User: The target is a helix-turn-helix domain protein from Cyanobacteriota, and the binder is a nanobody.

Target sequence: MGKAGKALKQVLETYSISQNKLAVTMGTGRPNVHRWVNEMTDPVADTLLEIRDALKKINPAAADEFIRLYLGDADHDE

Starting nanobody: EVQLLESGGGLVQPGGSLRLSCAASGRTFGIVAMAWFRQAPGKERELVSEINRYGKTLYADSVKGRFTISRDNSKNTLYLQMNSLKPEDTAVYYCNANQYVDNREYDYWGQGTLVTVSS

Folding the sequences together gives this model.
């Protein structure tokens, strides 16, 4: 369903970032992060930038990976 | 704005069943998910179940197999069928709706309906 949710779930797992940590950093409720990660809803466009910015505050590599997964090829040659 | 009105709560013996309803009214276009949360005395509010506009559902582990979430889009009504109720299910149950309008996200909450499971 949601490409952003899949990217976010992978990034949170890979970089050991909790859903609550992200929600607090963004100033949003944990239900919204939970919904995105579980592909119940998709973030709106402006919220994608807020997700990237929050990830950057936590771990810049995680933010870069999120953008790569969401905007780049989902299929890796890896 | 969306208004949510829960009903169907009450007192029931362990092992019993209840069906909660949540009627959504007002500007309901753009509702993308609806959920049931509950809050027991002295505890934090927790997700019980959620259903999105495509019919995908989630359940808390503590209620899987006993509770069923559903909705009637023609009536803008969310349901929670609660079977095999236990004393630990005692809580105020809240309806929640997530709405997307004009690139904004909104959350709405009902007033809650009390469910008491006691012998």
């Amino acid at each position: 369903m949601g490409k952003a949710g899949k990217a976010l779930k992978q990034v949170l797992e890979t970089y050991s970032i909790s859903q609550n940590k992200l929600a607090v950093t963004m100033g949003t409720g944990r239900p919204n992060v939970h919904r995105w990660v579980n592909e119940m809803t998709d973030p709106v466009a402006d919220t994608l930038l807020e997700i990237r910015d929050a990830l950057k505050k936590i771990n810049p590599a995680a933010a870069d990976e999120f953008i790569r997964l969401y905007l780049g090829d989902a299929d890796h040659d890896e | 704005e969306v208004q949510l009105l829960e009903s169907g709560g009450g007192l029931v013996q362990p092992g019993g069943s209840l069906r909660l309803s949540c009627a959504a009214s007002g500007r309901t276009f753009g509702i993308v998910a609806m959920a049931w949360f509950r809050q027991a005395p002295g505890k934090e509010r927790e997700l019980v179940s959620e259903i999105n506009r495509y019919g995908k559902t989630l359940y808390a582990d503590s209620v899987k197999g006993r509770f069923t979430i559903s909705r009637d889009n023609s009536k803008n009504t969310l349901y929670l069928q609660m079977n095999s109720l236990k004393p630990e299910d005692t809580a105020v149950y809240y309806c929640n709706a997530n709405q997307y309008v004009d690139n904004r996200e909104y959350d709405y909450w009902g007033q809650g309906t009390l469910v008491t499971v006691s012998s």

Where is the site?

Reply: It spans target residues Thr28 to Glu50, including a helix carrying Pro31, Asn32 and Arg35, a loop from Glu39 to Val44, and part of the next helix. All structures and outcomes here come from computational prediction, and none has been confirmed by experiment. Numbering runs sequentially along each chain, without an antibody scheme.

User: The first candidate combines A33S in CDR1 with N98H in CDR3. How does it fare?

Reply: Predicted binding is weaker. Neither the starting nanobody nor this candidate can be placed reliably on the target, so no contacts explain the difference. The starting sequence remains the working design, on which each candidate is built.

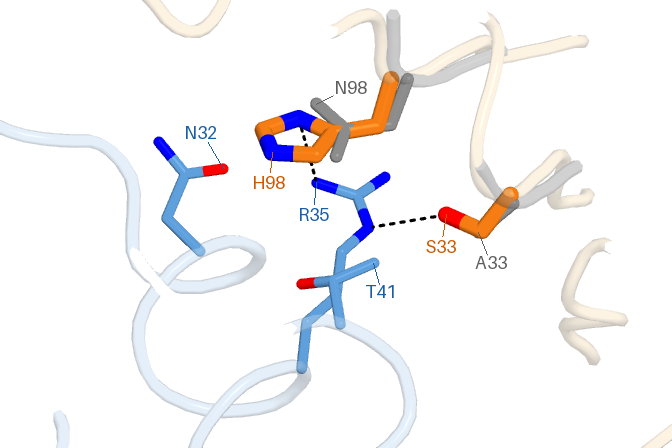
A33S and N98H near target Asn32, Arg35 and Thr41, with old side chains in gray, new ones in orange and target residues in blue. Each close-up shows one of several predicted models, with close polar atoms joined by dashes; the discussion ignores those that don't recur across predictions.

User: What about L58T in CDR2 with E105W in CDR3?

Reply: This pair also weakens predicted binding. A leucine becomes smaller and more polar while an acid becomes a bulky aromatic, but the pose stays uncertain and their effects cannot be separated.

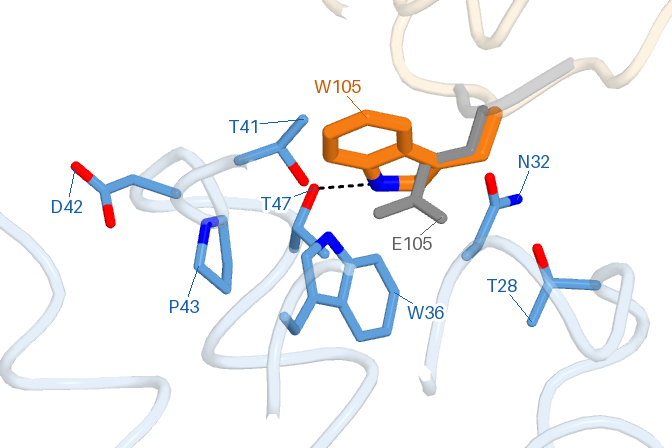
E105W near target Thr28, Asn32, Trp36 and Thr47, with the old binder laid onto the new pose.

User: And N52Y in CDR2?

Reply: Predicted binding is weaker with tyrosine. There is no dependable pose to show why the ring does worse than the small amide, and binder Asn52 stays.

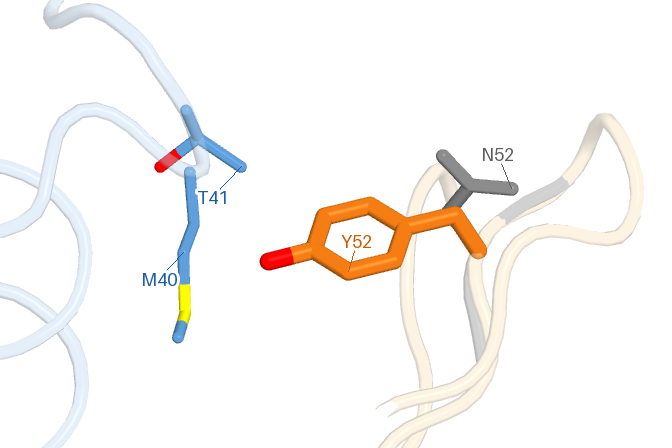
N52Y beside target Met40 and Thr41, with the old binder laid onto the new pose.

User: What does Y100W in CDR3 do?

Reply: It gives weaker predicted binding. Enlarging the aromatic side chain leaves the nanobody's placement unresolved, so the cause is unclear.

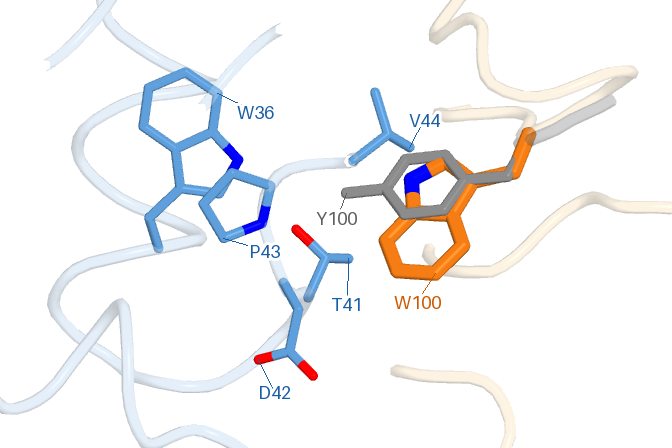
Y100W near target Trp36 and Thr41 through Val44.

User: How about V32P in CDR1?

Reply: Predicted binding is stronger, and V32P enters the working design. The nanobody now has a defined pose, in which the proline only grazes target Thr41. So light a contact explains little. Proline restricts the backbone, so it may help by holding CDR1 in a suitable shape.

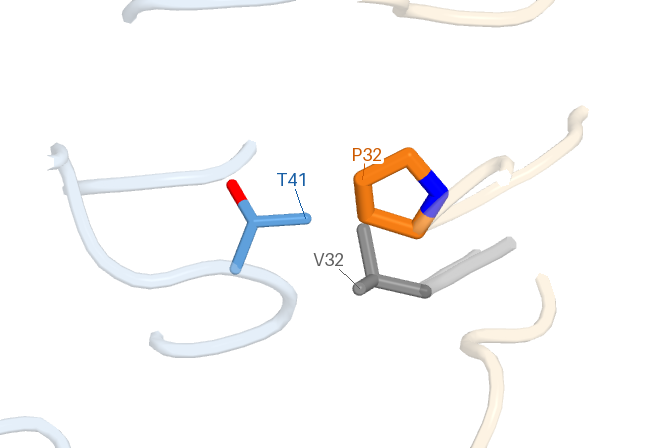
V32P beside target Thr41.

User: What happens with A33P, next door?

Reply: Predicted binding becomes much weaker. Binder Ala33 lightly touches target Arg35 and Thr41, and with proline there the pose is no longer reliable. Back-to-back prolines may constrain the loop too much, or the lost backbone NH may matter. Alanine stays.

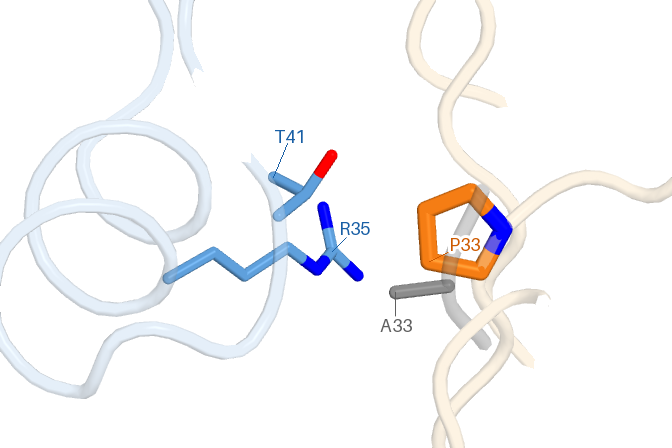
A33P near target Arg35 and Thr41.

User: And N96F, at the base of CDR3?

Reply: The result is much weaker predicted binding. Binder Asn96 rests against target Pro31 and hydrogen-bonds to target Arg35, whereas the candidate has no clear placement. Phenylalanine cannot make that side-chain bond and may be too large for the space.

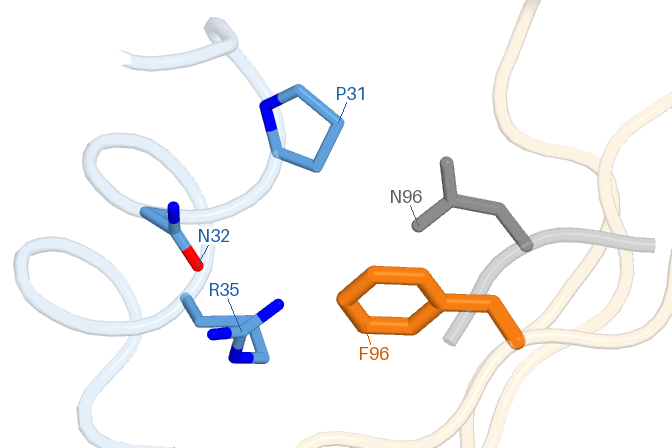
N96F near target Pro31, Asn32 and Arg35.

User: What do N98V and Y100I do together in CDR3?

Reply: They make predicted binding stronger, and both are carried forward. The new side chains keep the old partners, with Val98 against target Arg35 and Ile100 against target Val44, a natural hydrophobic match.

Around them, binder Glu105 gives up a hydrogen bond to target Trp36, gains one to the backbone of target Val44, and settles against Val44 and Thr47. Binder Asn96 and Asp107 lose their packing with target Pro31. The gain may come from a closer fit around target Val44, but neither replacement can be credited alone.

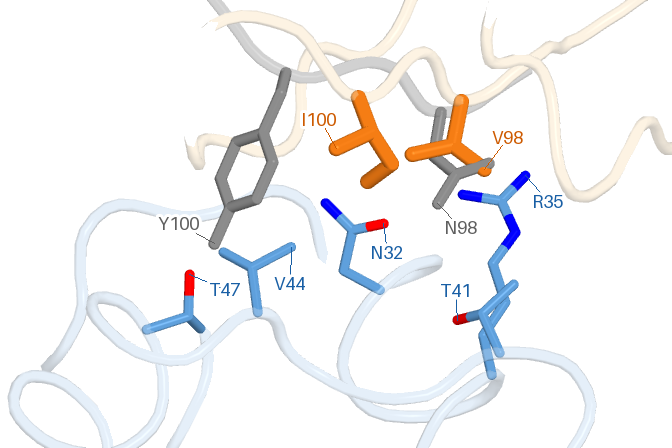
N98V and Y100I with target Asn32, Arg35, Thr41, Val44 and Thr47.

User: How does A97D in CDR3 compare?

Reply: It is much weaker in predicted binding. Binder Ala97 only brushes target Arg35, yet aspartate leaves the pose uncertain. That faint contact does not account for the loss. Possibly the side chain faces into the nanobody, where a charge would disturb the base of the loop.

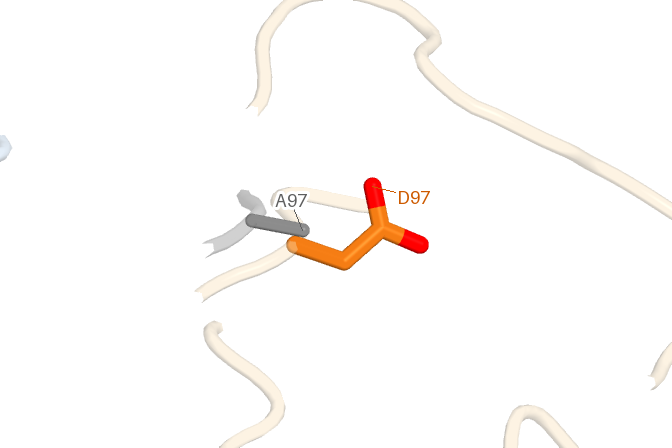
A97D, with no target residue close enough to be drawn.

User: What about E50P in CDR2 together with N96R?

Reply: Predicted binding is far weaker. In the working design, binder Glu50 forms a salt bridge with target Arg35 and lies against target Met40, while binder Asn96 hydrogen-bonds to the same arginine. The candidate has no trustworthy pose. Removing these partners and adding a positive charge nearby probably suits Arg35 poorly, and proline could distort the strand, though the share of each replacement is unknown.

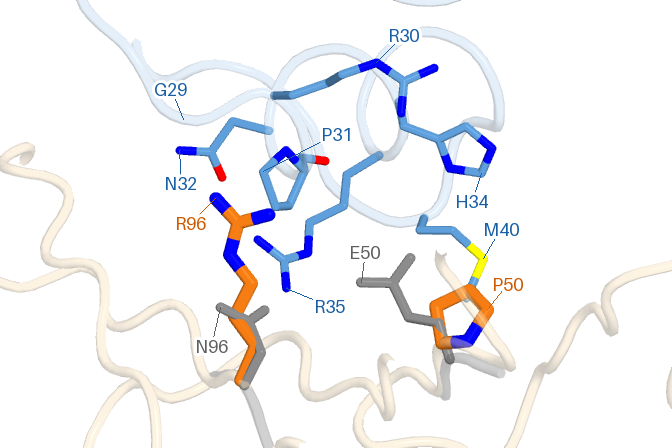
E50P and N96R near target Pro31, Arg35 and Met40, with the variant laid onto the earlier design's pose.

User: And N96L by itself?

Reply: Leucine makes predicted binding weaker. The hydrogen bond to target Arg35 gives way to a marginal touch. Binder Asp107 also loses its hydrogen bond to target Asn32, and binder Trp109 its packing against target Pro31. Since leucine is close to asparagine in size, this suggests that the polar amide itself matters.

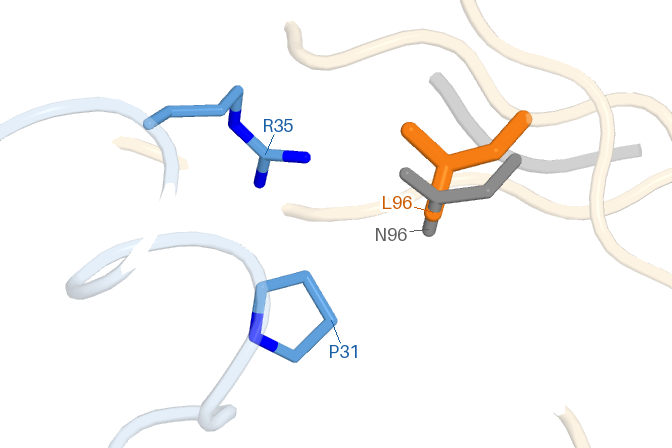
N96L beside target Pro31 and Arg35.

User: What comes of pairing N96Y with N103W in CDR3?

Reply: Predicted binding is much weaker, and the pose becomes uncertain. The candidate removes both the Asn96 amide that bonds to target Arg35 and binder Asn103, which hydrogen-bonds to target Asp46 and sits against target Val44. Large rings may fit poorly in place of these small polar groups, but either replacement could be responsible.

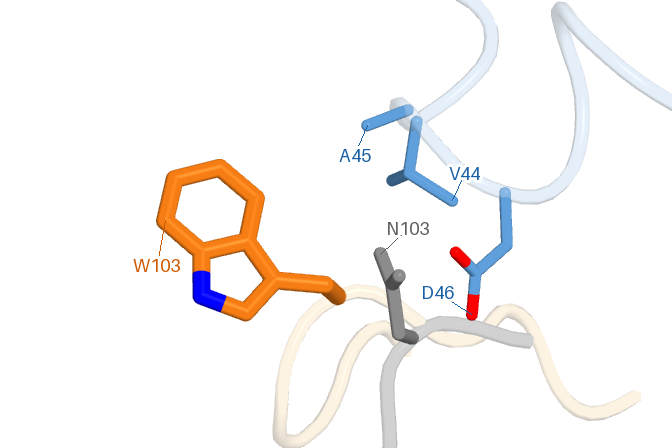
N103W near target Val44, Ala45 and Asp46.

User: How does D107Q in CDR3 fare?

Reply: Predicted binding is about the same. Binder Asp107 has a hydrogen bond to target Asn32 and a salt bridge with target Arg35. Glutamine instead bonds to the backbone of target Gly29 and lies against target Pro31 and Asn32. The new contacts seem to offset the lost charge pair, and the working design keeps aspartate.

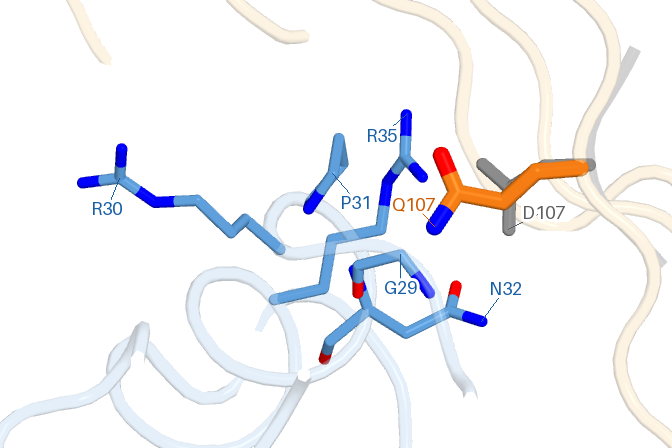
D107Q near target Gly29 through Asn32 and Arg35.

User: What about E105Y?

Reply: With tyrosine, predicted binding is much weaker. Binder Glu105 hydrogen-bonds to target Thr47 and the backbone of target Val44, fitting closely against both, while the candidate cannot be placed with confidence. Tyrosine has a hydroxyl, but its rigid ring probably cannot put it where the carboxylate sits.

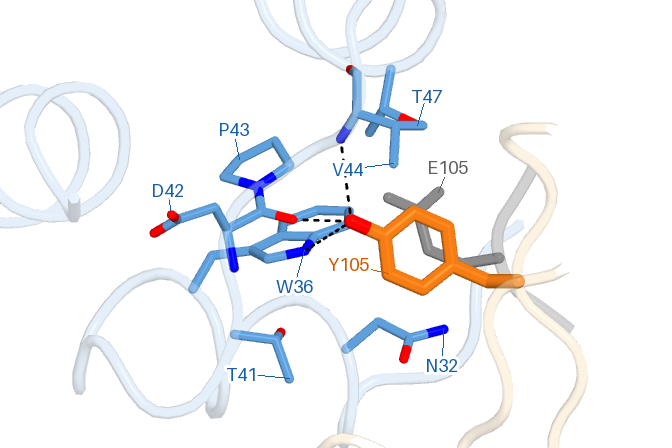
E105Y near target Asn32, Trp36, Val44 and Thr47.

User: And R104I, beside it in CDR3?

Reply: Much weaker predicted binding follows. Binder Arg104 makes only glancing contact with target Val44, so its contacts do not explain why isoleucine leaves no reliable pose. The positive charge may matter at longer range, or a branched side chain may alter the loop.

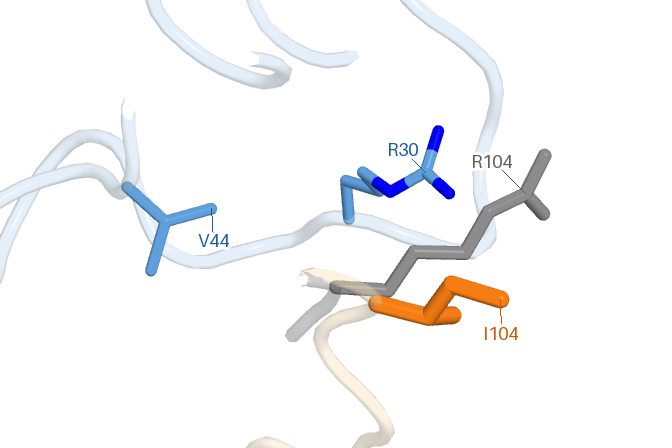
R104I near target Arg30 and Val44.

User: What does E105L do?

Reply: It leaves predicted binding far weaker, with no settled pose. Leucine could in principle pack against target Val44, but its side chain cannot replace glutamate's hydrogen bonding there or at target Thr47. Together with the tyrosine result, this suggests that hydrophobic bulk is no substitute for the carboxylate.

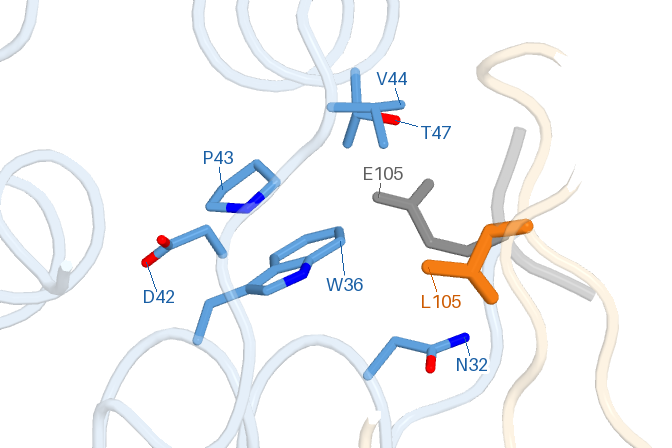
E105L near target Trp36, Pro43, Val44 and Thr47.

User: How about V98Q?

Reply: Predicted binding is much stronger, and Gln98 joins the working design. Valine simply rests against target Arg35. Glutamine keeps that contact and also reaches target Asn32 and Thr41, packing against and hydrogen-bonding to both. Its length probably lets the amide link the helix and the loop, which the shorter original asparagine does not do.

Nearby, binder Asn96 regains target Pro31 and adds a backbone hydrogen bond to target Arg35. Binder Asp107 trades its bonds with target Asn32 and Arg35 for one to the backbone of target Gly29, and binder Asn103 stops packing against target Asp46.

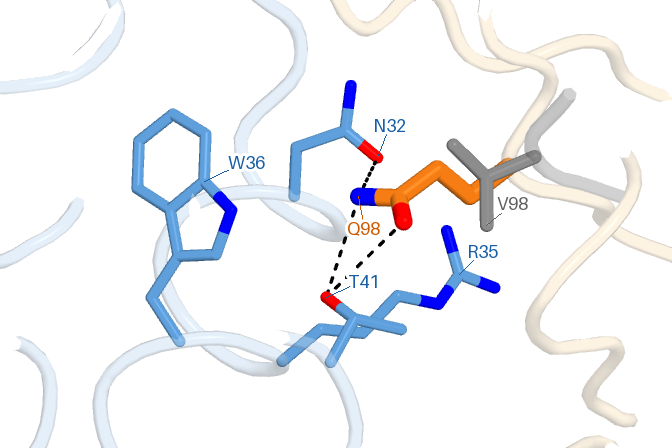
V98Q among target Asn32, Arg35, Trp36 and Thr41.

User: What happens with M34L in CDR1?

Reply: Predicted binding is essentially unchanged. Binder Met34 hardly reaches target Arg35, and leucine makes no consistent target contact, so the position seems to contribute little directly. The bond from binder Asp107 to target Gly29 disappears without evident cost. Methionine stays.

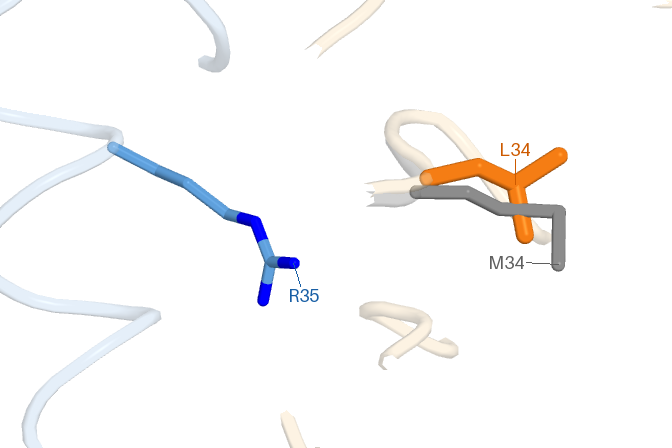
M34L near target Arg35.

User: And D107G?

Reply: Glycine makes predicted binding much weaker. Aspartate bonds to the backbone of target Gly29 and leans on target Pro31, whereas glycine has no lasting contact. Binder Gln98 also loses its hold on target Asn32, and binder Asn96 its backbone bond to target Arg35, although binder Ala33 gains packing against that arginine. A flexible glycine may loosen CDR3 enough to unsettle its neighbours, and aspartate is retained.

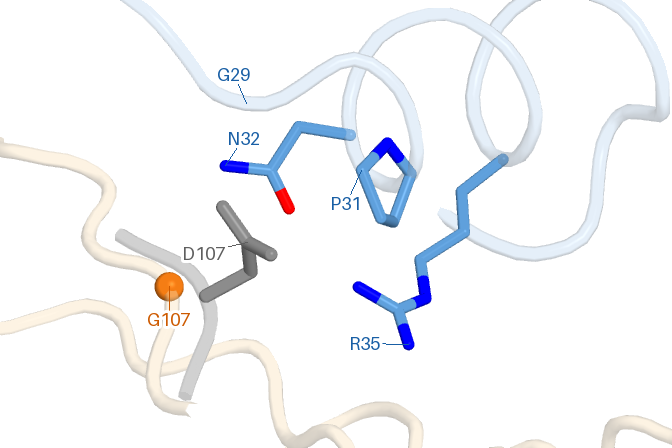
D107G near target Gly29, Pro31, Asn32 and Arg35.

User: Which design is best overall?

Reply: It is the one carrying V32P, N98Q and Y100I relative to the start. Its predicted binding is much stronger than the starting nanobody's, and its interface is modelled with confidence.

Final sequence: EVQLLESGGGLVQPGGSLRLSCAASGRTFGIPAMAWFRQAPGKERELVSEINRYGKTLYADSVKGRFTISRDNSKNTLYLQMNSLKPEDTAVYYCNAQQIVDNREYDYWGQGTLVTVSS

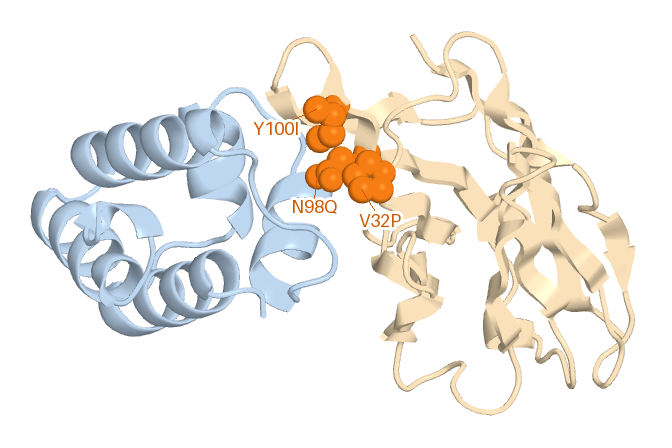
The whole final complex, with the target in pale blue, the binder in pale orange and side chains that differ from the start as orange spheres.

User: What does this target want from a binder?

Reply: The predictions favor polar partners around target Arg35: an acid at binder position 50, a small amide at 96, and glutamine at 98, long enough to hydrogen-bond to target Asn32 and Thr41. They also favor glutamate at binder 105, facing target Thr47 and the Val44 backbone, and arginine at 104, which in the final model forms a salt bridge with the target's own Glu50.

Packing surrounds these polar contacts. Binder Phe37 and Trp109, both in the framework, meet target Pro31, while binder Asn52, Lys56 and Leu58 gather around target Met40. Binder Ile100 covers target Val44, though its benefit is never isolated. Proline is favored at binder 32, perhaps for loop shape. Position 107 appears to need a side chain, with aspartate and glutamine comparable when position 98 is valine.

In the binder, the predictions argue against bulky or hydrophobic replacements at 96 and 105, proline at 33, aspartate at 97, isoleucine at 104 and glycine at 107. Overall, they favor side chains whose length and hydrogen bonding match the site over added bulk.